The target is the negative modulator of initiation of replication from Pseudidiomarina planktonica. Its binding site spans helices and loops, mixing hydrophobic side chains with polar and charged ones.

Target sequence: MWHAYNVPIISEGSMSMSKRIEVDDDVYAHIAGHTQHIGESASDILRRLLNLPKGTAQPVLASAASQRRIFDVLNHADLAEQRSVVARFLHILAMLYRCHADDFSRVLQVRGRDRIYFAASENELAQAGNSTNPKQIPASPYWVITNNNTTRKKSMLTQVAKELGYSEADAEKIRDFL

The starting design, a three-helix minibinder of 67 residues: SKKEEELYNLFVSLFKIFKKKGKDYQFVHLIAMLANATKDKDFKRAHDEFSKFVFEFLAEEKKRRNQ

Structure prediction before any mutation:
């Protein structure tokens, strides 16, 4: 019987926390050492973001919810209510974020030759260049420069859409919303 | 501060672990969300430095892809 061959006591590990996931043990211990207030944990958020089971393996072959596309959520009436190019630009980005939040950080790769366009910190955009006029993308932790012309904003939307997995044709449709 | 440095080192080490799992973008998003929500100045400053690390990392990856 194979269980008899493993006469091992994995011991206190089952009491203290997850030793079932080597990376989770390392991650949990490191976080616990630096940030821990027991009621709130980055580990819970990390598990959710990585789709990991809560403390015990969920025997679920549950598919992730299908990822919605911007065309499913963007409403022309809402877009028409945006009274400026900057407001429309931010609205389109917010809808892309709503659909692609988990990997929206891919958008950080969208940049010009000599300047960043997006950051997860206002300070970084403010320090990265002159006259950037950074604005927060609504309901997100991300910031974008807005002190550029409409042609540049359209180009940024095309690049963002491609980074988020949209086809060339769909990226053109997205830029045309501006 | 010492707390800021410890948090930065934690973010970088966790980033490398998540990178090996193909989850680096999700980890960057998580830390960005936490930094946006928290009032802890050491956390925010550590995140600012981590964000610079991420930009340098992404730039190096792009350079390798173009070679």
């Amino acid at each position: 019987m194979w269980h008899a061959y493993n006469v091992p006591i994995i011991s206190e590990g089952s009491m203290s926390m997850s030793k079932r996931i080597e990376v989770d043990d390392d991650v949990y211990a490191h976080i616990a050492g630096h940030t821990q207030h027991i009621g709130e944990s980055a580990s819970d958020i990390l598990r959710r973001l990585l789709n990991l089971p809560k403390g015990t393996a969920q025997p679920v072959l549950a598919s992730a919810a299908s990822q919605r596309r911007i065309f499913d959520v963007l409403n022309h009436a809402d877009l028409a209510e945006q009274r400026s190019v900057v407001a429309r630009f931010l609205h389109i980005l917010a809808m892309l974020y709503r659909c692609h939040a988990d990997d929206f950080s891919r958008v950080l790769q969208v940049r010009g030759r000599d300047r960043i366009y997006f950051a997860a910190s206002e300070n970084e955009l403010a320090q990265a260049g002159n006259s950037t006029n950074p604005k927060q993308i609504p309901a997100s932790p991300y910031w974008v420069i807005t002190n550029n012309n409409t042609t540049r904003k359209k180009s940024m939307l095309t690049q963002v859409a491609k980074e988020l997995g949209y086809s060339e044709a769909d990226a053109e449709k997205i830029r045309d919303f501006l | 501060s010492k707390k800021e440095e410890e948090l930065y080192n934690l973010f970088v080490s966790l980033f490398k672990i998540f990178k090996k799992k193909g989850k680096d973008y999700q980890f960057v998003h998580l830390i960005a969300m936490l930094a946006n929500a928290t009032k802890d100045k050491d956390f925010k400053r550590a995140h600012d430095e981590f964000s610079k690390f991420v930009f340098e990392f992404l730039a190096e990856e792009k350079k390798r892809r173009n070679q």

Binder helix 2 lies against target residues including S105, P141 and Y142, while helix 3 meets L108, I116 and the stretch from A119 to E124. All structures and effects on binding described here are computed predictions, not laboratory measurements. Each mutant is made from, and compared with, the best design so far, called the reference.

## Mutant 1: L14W/Y25E

Binder L14 has no steady target contact, whereas Y25 rests against target D103, S105, R106 and Q109, hydrogen-bonding to S105 and Q109. The mutant underperforms badly in silico, with no reliable pose. Losing the aromatic ring is a plausible cause, though W14 could also disturb the fold.

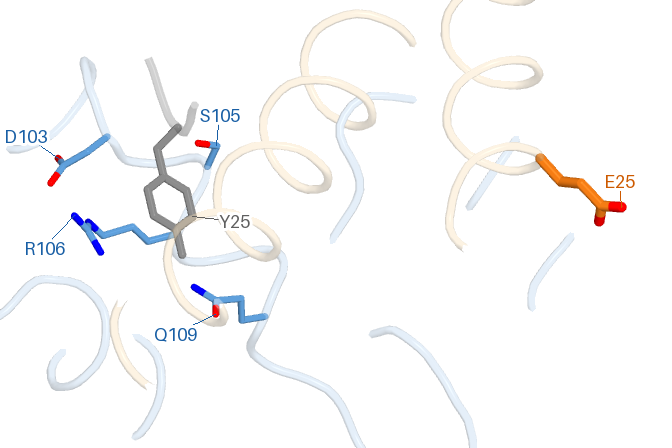
Y25E is overlaid on the reference pose near target D103, S105, R106 and Q109, with the old side chain gray, the new orange and target residues blue. Throughout, dashed lines are the polar contacts of just the one model drawn; the text goes by what most predictions agree on, which may be fewer bonds.

## Mutant 2: H29Y/A32K

Binder H29 sits among target Y97, A101, P141 and Y142, hydrogen-bonding to Y142 and the A101 backbone; A32 touches P141. In silico, this pair underperforms by a wide margin and cannot be placed confidently. Tyrosine probably cannot reproduce histidine's bonding geometry, and lysine brings charge to a nonpolar contact.

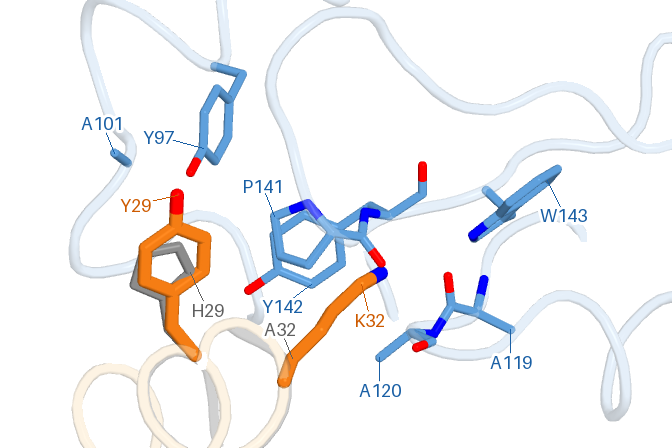
H29Y/A32K is overlaid near target Y97, A101, P141 and Y142.

## Mutant 3: K3E/Y25F

Binder K3 makes no steady contact, and Y25 packs along target D103 to Q109. The mutant outperforms the reference in silico, and both substitutions are kept. In a shifted pose, F25 gives up D103 and the Q109 hydrogen bond but retains its other contacts, while binder H29 gains target D102 and binder L58 gains L108. The hydroxyl appears dispensable, although neither substitution can be credited alone.

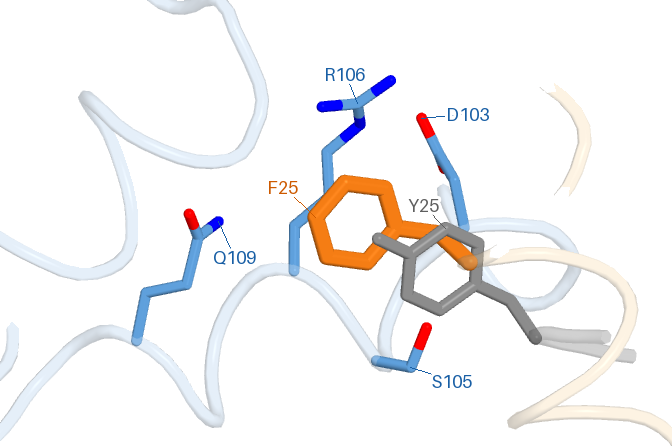
Y25F is shown beside target D103, S105, R106 and Q109.

## Mutant 4: V28S/N36I/H47Q

Binder V28 touches target S105, N36 meets P141 and hydrogen-bonds to Q136, and H47 rests on A120. The combination underperforms severely in silico, leaving the pose uncertain. Reduced packing by serine and isoleucine's lack of a polar side chain may both contribute.

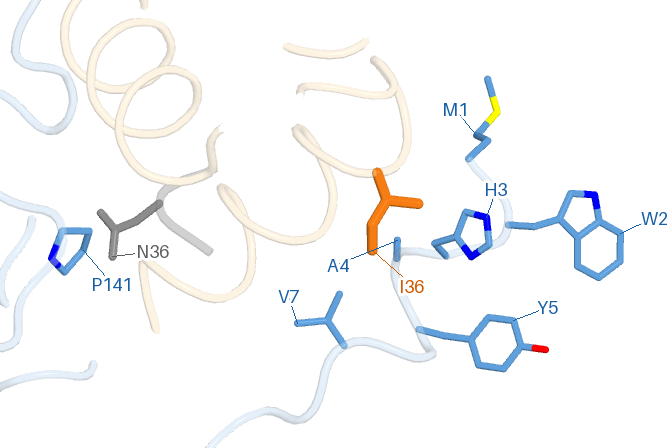
N36I is overlaid near target P141 and N-terminal residues including W2 and Y5.

## Mutant 5: F25D/H47L/L58H

Binder F25 lies against target S105, R106 and Q109, H47 against A120, and L58 against L108 and Q109. Heavy underperformance follows in silico, without a dependable pose. Making two hydrophobic contact residues polar is a likely cost.

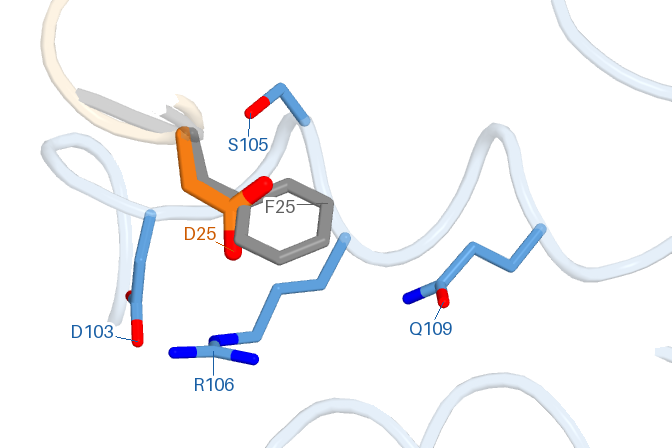
F25D is overlaid beside target D103, S105, R106 and Q109.

## Mutant 6: F25N

Only the binder ring facing target S105, R106 and Q109 changes. This mutant greatly underperforms in silico, and no trustworthy pose emerges. Asparagine could still make the backbone hydrogen bond, so the ring's broad packing surface is probably what matters.

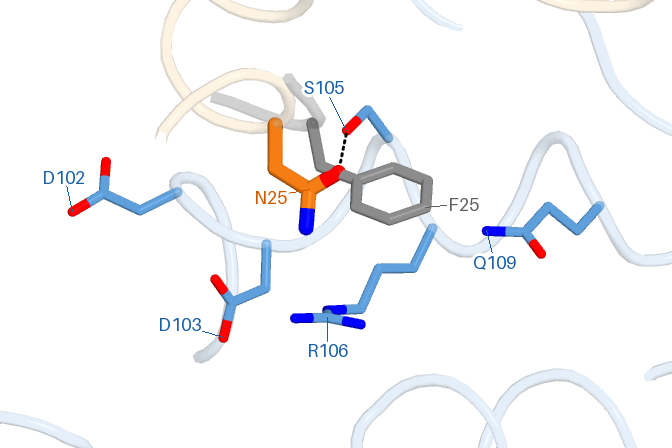
F25N appears with target D102, D103, S105, R106 and Q109.

## Mutant 7: D48E/K52M/V54A

Binder D48 hydrogen-bonds to target S121 and N123, K52 touches E124, and V54 grazes L108. In silico, the mutant underperforms markedly. The pose shifts: E48 keeps N123 but loses S121, M52 stays against E124, and A54 loses contact. Binder F55 and L58 also part from target A119 and L108, respectively, suggesting that helix 3 sits less snugly.

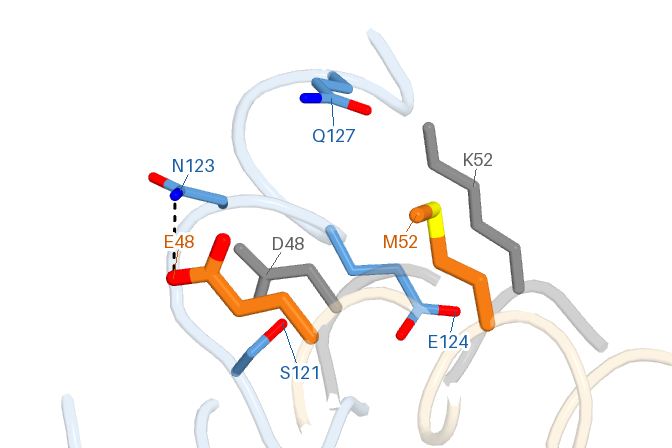
D48E/K52M is shown with target S121, N123, E124 and Q127.

## Mutant 8: S51R/L58Y

Binder S51 brushes target S121 and E124, while L58 contacts L108 and Q109. The pair underperforms sharply in silico and has no convincing placement. Both replacements are larger and may crowd helix 3 away from the target.

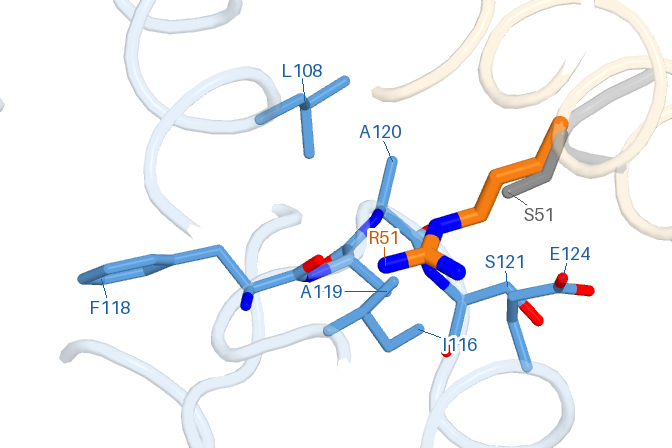
S51R is overlaid near target F118, A119, S121 and E124.

## Mutant 9: F25Q/H29W/D48Q

Binder F25 packs around target R106, H29 hydrogen-bonds to A101 and Y142, and D48 to S121 and N123. Together the substitutions underperform drastically in silico, with no reliable pose. Losing the ring might suffice, as with F25N, and tryptophan may be too bulky for the histidine's niche.

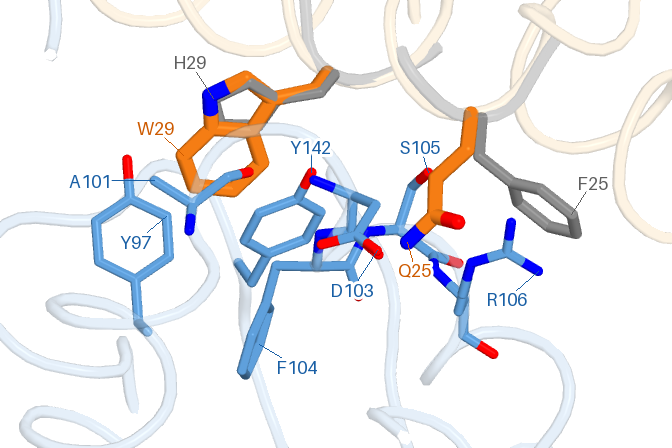
F25Q/H29W is overlaid near target Y97, A101, S105, R106 and Y142.

## Mutant 10: F55H

Binder F55 nestles against target L108, I116, A119 and E124. Histidine here strongly underperforms in silico, and the pose becomes uncertain. In this sequence, the more polar ring may not compensate for lost hydrophobic packing.

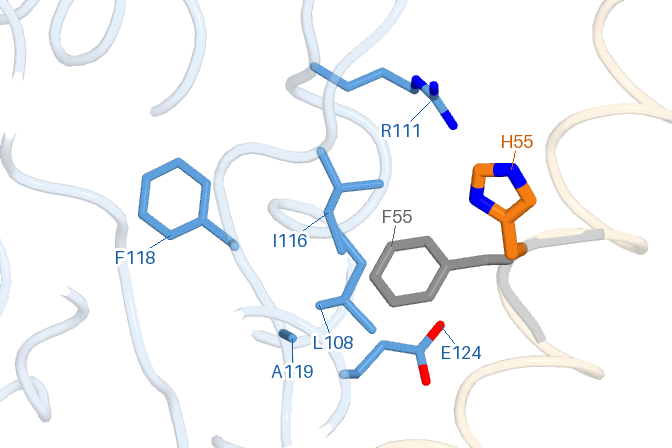
F55H is overlaid among target L108, I116, A119 and E124.

## Mutant 11: F25N/N36Q

Binder F25 contacts target S105, R106 and Q109; N36 contacts Q136 and P141. The mutant underperforms by far in silico and lacks a dependable pose. F25N alone does the same, so little can be inferred about N36Q.

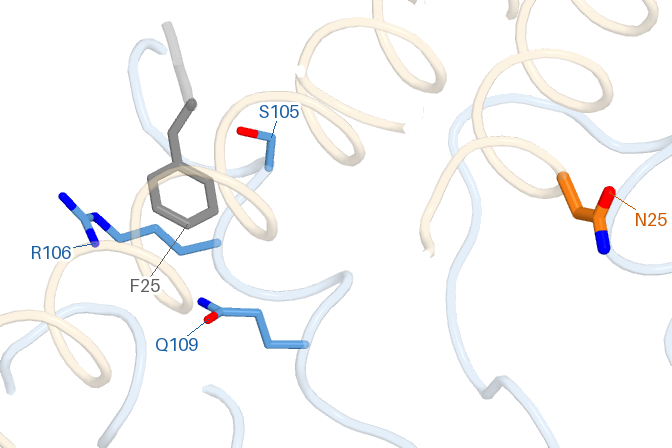
F25N is overlaid beside target S105, R106 and Q109.

## Mutant 12: L34W

Binder L34, on helix 2, has no steady target contact. In silico, the mutant outperforms the reference and replaces it. The pose shifts and W34 reaches target L52, probably because the large indole spans a gap that leucine cannot.

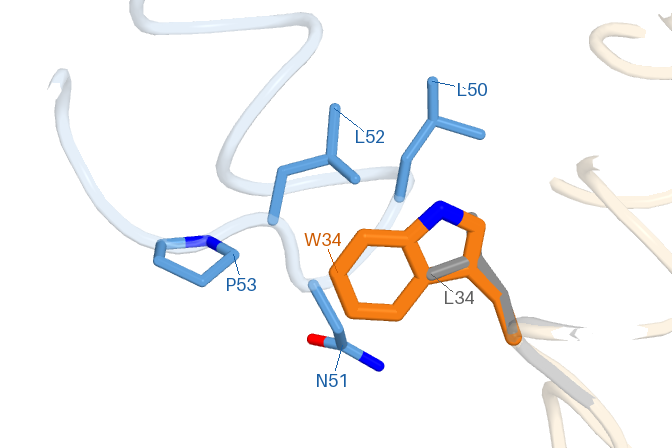
L34W is shown near target L50, N51, L52 and P53, with the earlier binder overlaid on the new pose.

## Mutant 13: N36R/K52W/L58V

Binder N36 meets target Q136 and P141, K52 grazes E124 and Q127, and L58 touches L108 and Q109. This set underperforms severely in silico, with no credible placement. Added bulk at 36 and 52, or shorter reach at 58, could be responsible.

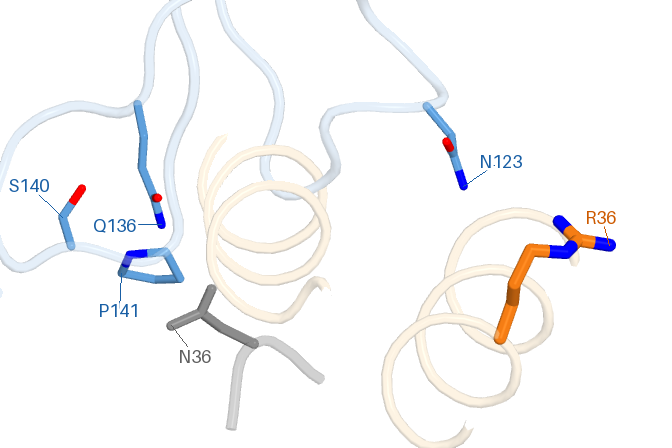
N36R is overlaid near target N123, Q136, S140 and P141.

## Mutant 14: Q26N/H47E

Binder Q26 lightly contacts target D102 and D103, and H47 rests on A120. The result is large underperformance in silico and an unresolved pose. One possibility is that E47 adds unfavorable negative charge near binder D48 and target E124.

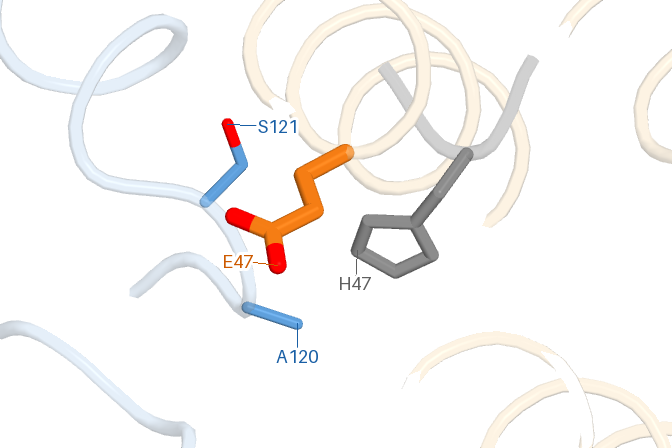
H47E is overlaid beside target A120 and S121.

## Mutant 15: A37R/F55H/N66R

Binder A37 and N66 lack steady contacts, while F55 packs against target L108, I116, A119 and E124. The mutant outperforms in silico and becomes the reference. In a shifted pose, H55 preserves that packing and adds hydrogen bonds to target E124 and the F118 backbone; binder K52 also settles against E124. Since F55H alone underperforms in mutant 10, histidine apparently depends on W34, the arginines or both. Neither arginine steadily touches the target, so the contacts leave this dependence unexplained.

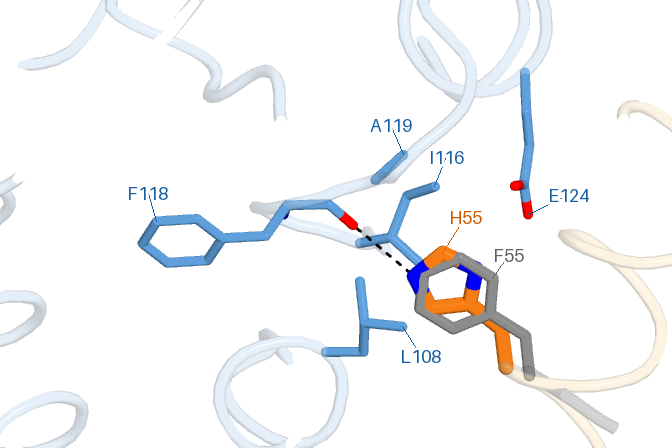
F55H is shown among target L108, I116, F118, A119 and E124.

## Mutant 16: E3K/F25D/H55Q

Binder E3 grazes target I38, F25 packs around R106, and H55 lies against L108 and I116 while bonding to F118 and E124. In silico, the combination underperforms greatly. The pose shifts, K3 loses contact, Q55 keeps only the F118 backbone bond, and binder H29 trades its Y142 bond for one to Y97. D25 forms a salt bridge with target R106, but new polar contacts seemingly cannot replace ring packing.

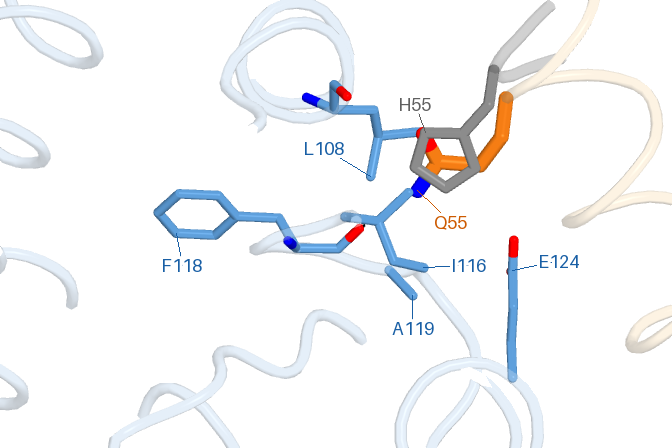
H55Q appears with target L108, I116, F118, A119 and E124.

## Mutant 17: H29V/M33Y

Binder H29 hydrogen-bonds to target A101 and Y142, and both it and M33 touch P141. The pair underperforms heavily in silico, without a reliable pose. Valine's side chain cannot hydrogen-bond, a likely cost, though Y33 may contribute.

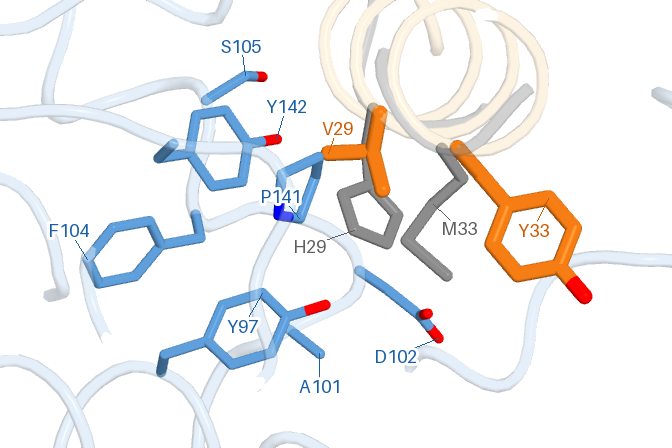
H29V/M33Y is overlaid near target Y97, A101, P141 and Y142.

## Mutant 18: L30I/A32Y

Binder L30 brushes target L49 and L50, while A32 touches P141. This mutant underperforms by a wide margin in silico. Y32 reaches target L108, A120, P141 and Y142, but the pose shifts: I30 has no steady contact, binder M33 loses P141, and H55 loses A119. The tyrosine may act as a wedge, displacing its neighbors.

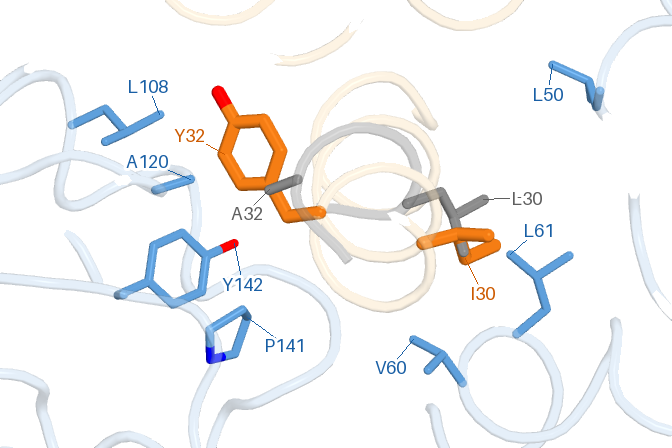
L30I/A32Y is shown with target L50, L108, A120, P141 and Y142.

## What the target wants

The best design is mutant 15, carrying K3E/Y25F/L34W/A37R/F55H/N66R. It far outperforms the starting design in silico, with a confidently predicted interface.

Its sequence: SKEEEELYNLFVSLFKIFKKKGKDFQFVHLIAMWANRTKDKDFKRAHDEFSKFVHEFLAEEKKRRRQ

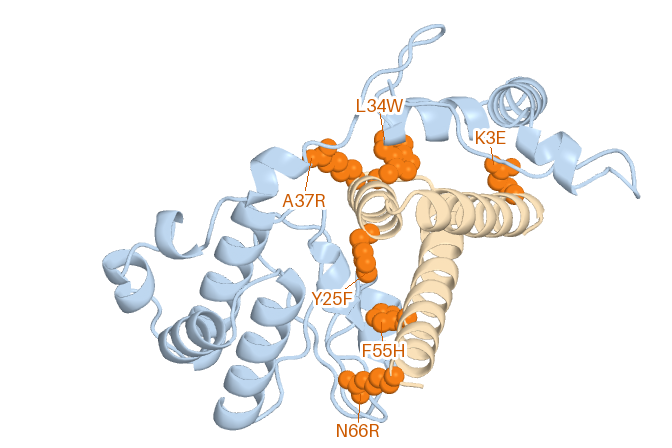
The whole complex is shown with the target pale blue, the binder pale orange and side chains that differ from the start as orange spheres.

On binder helix 2, the predictions favor an aromatic ring at 25 against target S105, R106 and Q109, and histidine at 29 bonding to Y142 and the A101 backbone. They also favor tryptophan at 34, which in this design rests on target R48 and L49. Small A32, with M33 and N36, covers target P141.

On helix 3, they favor a ring at 55 against target L108, I116 and A119; histidine adds hydrogen bonds there, but only in a suitable sequence context. Binder H47, D48, S51 and K52 supply polar partners along target A120 to E124, L58 packs against Q109, and K62 forms a salt bridge with E163.

The predictions disfavor acidic or amide side chains at 25. Replacing H29, H47 or L58, or enlarging A32, also looks unfavorable, though that evidence comes only from combined substitutions.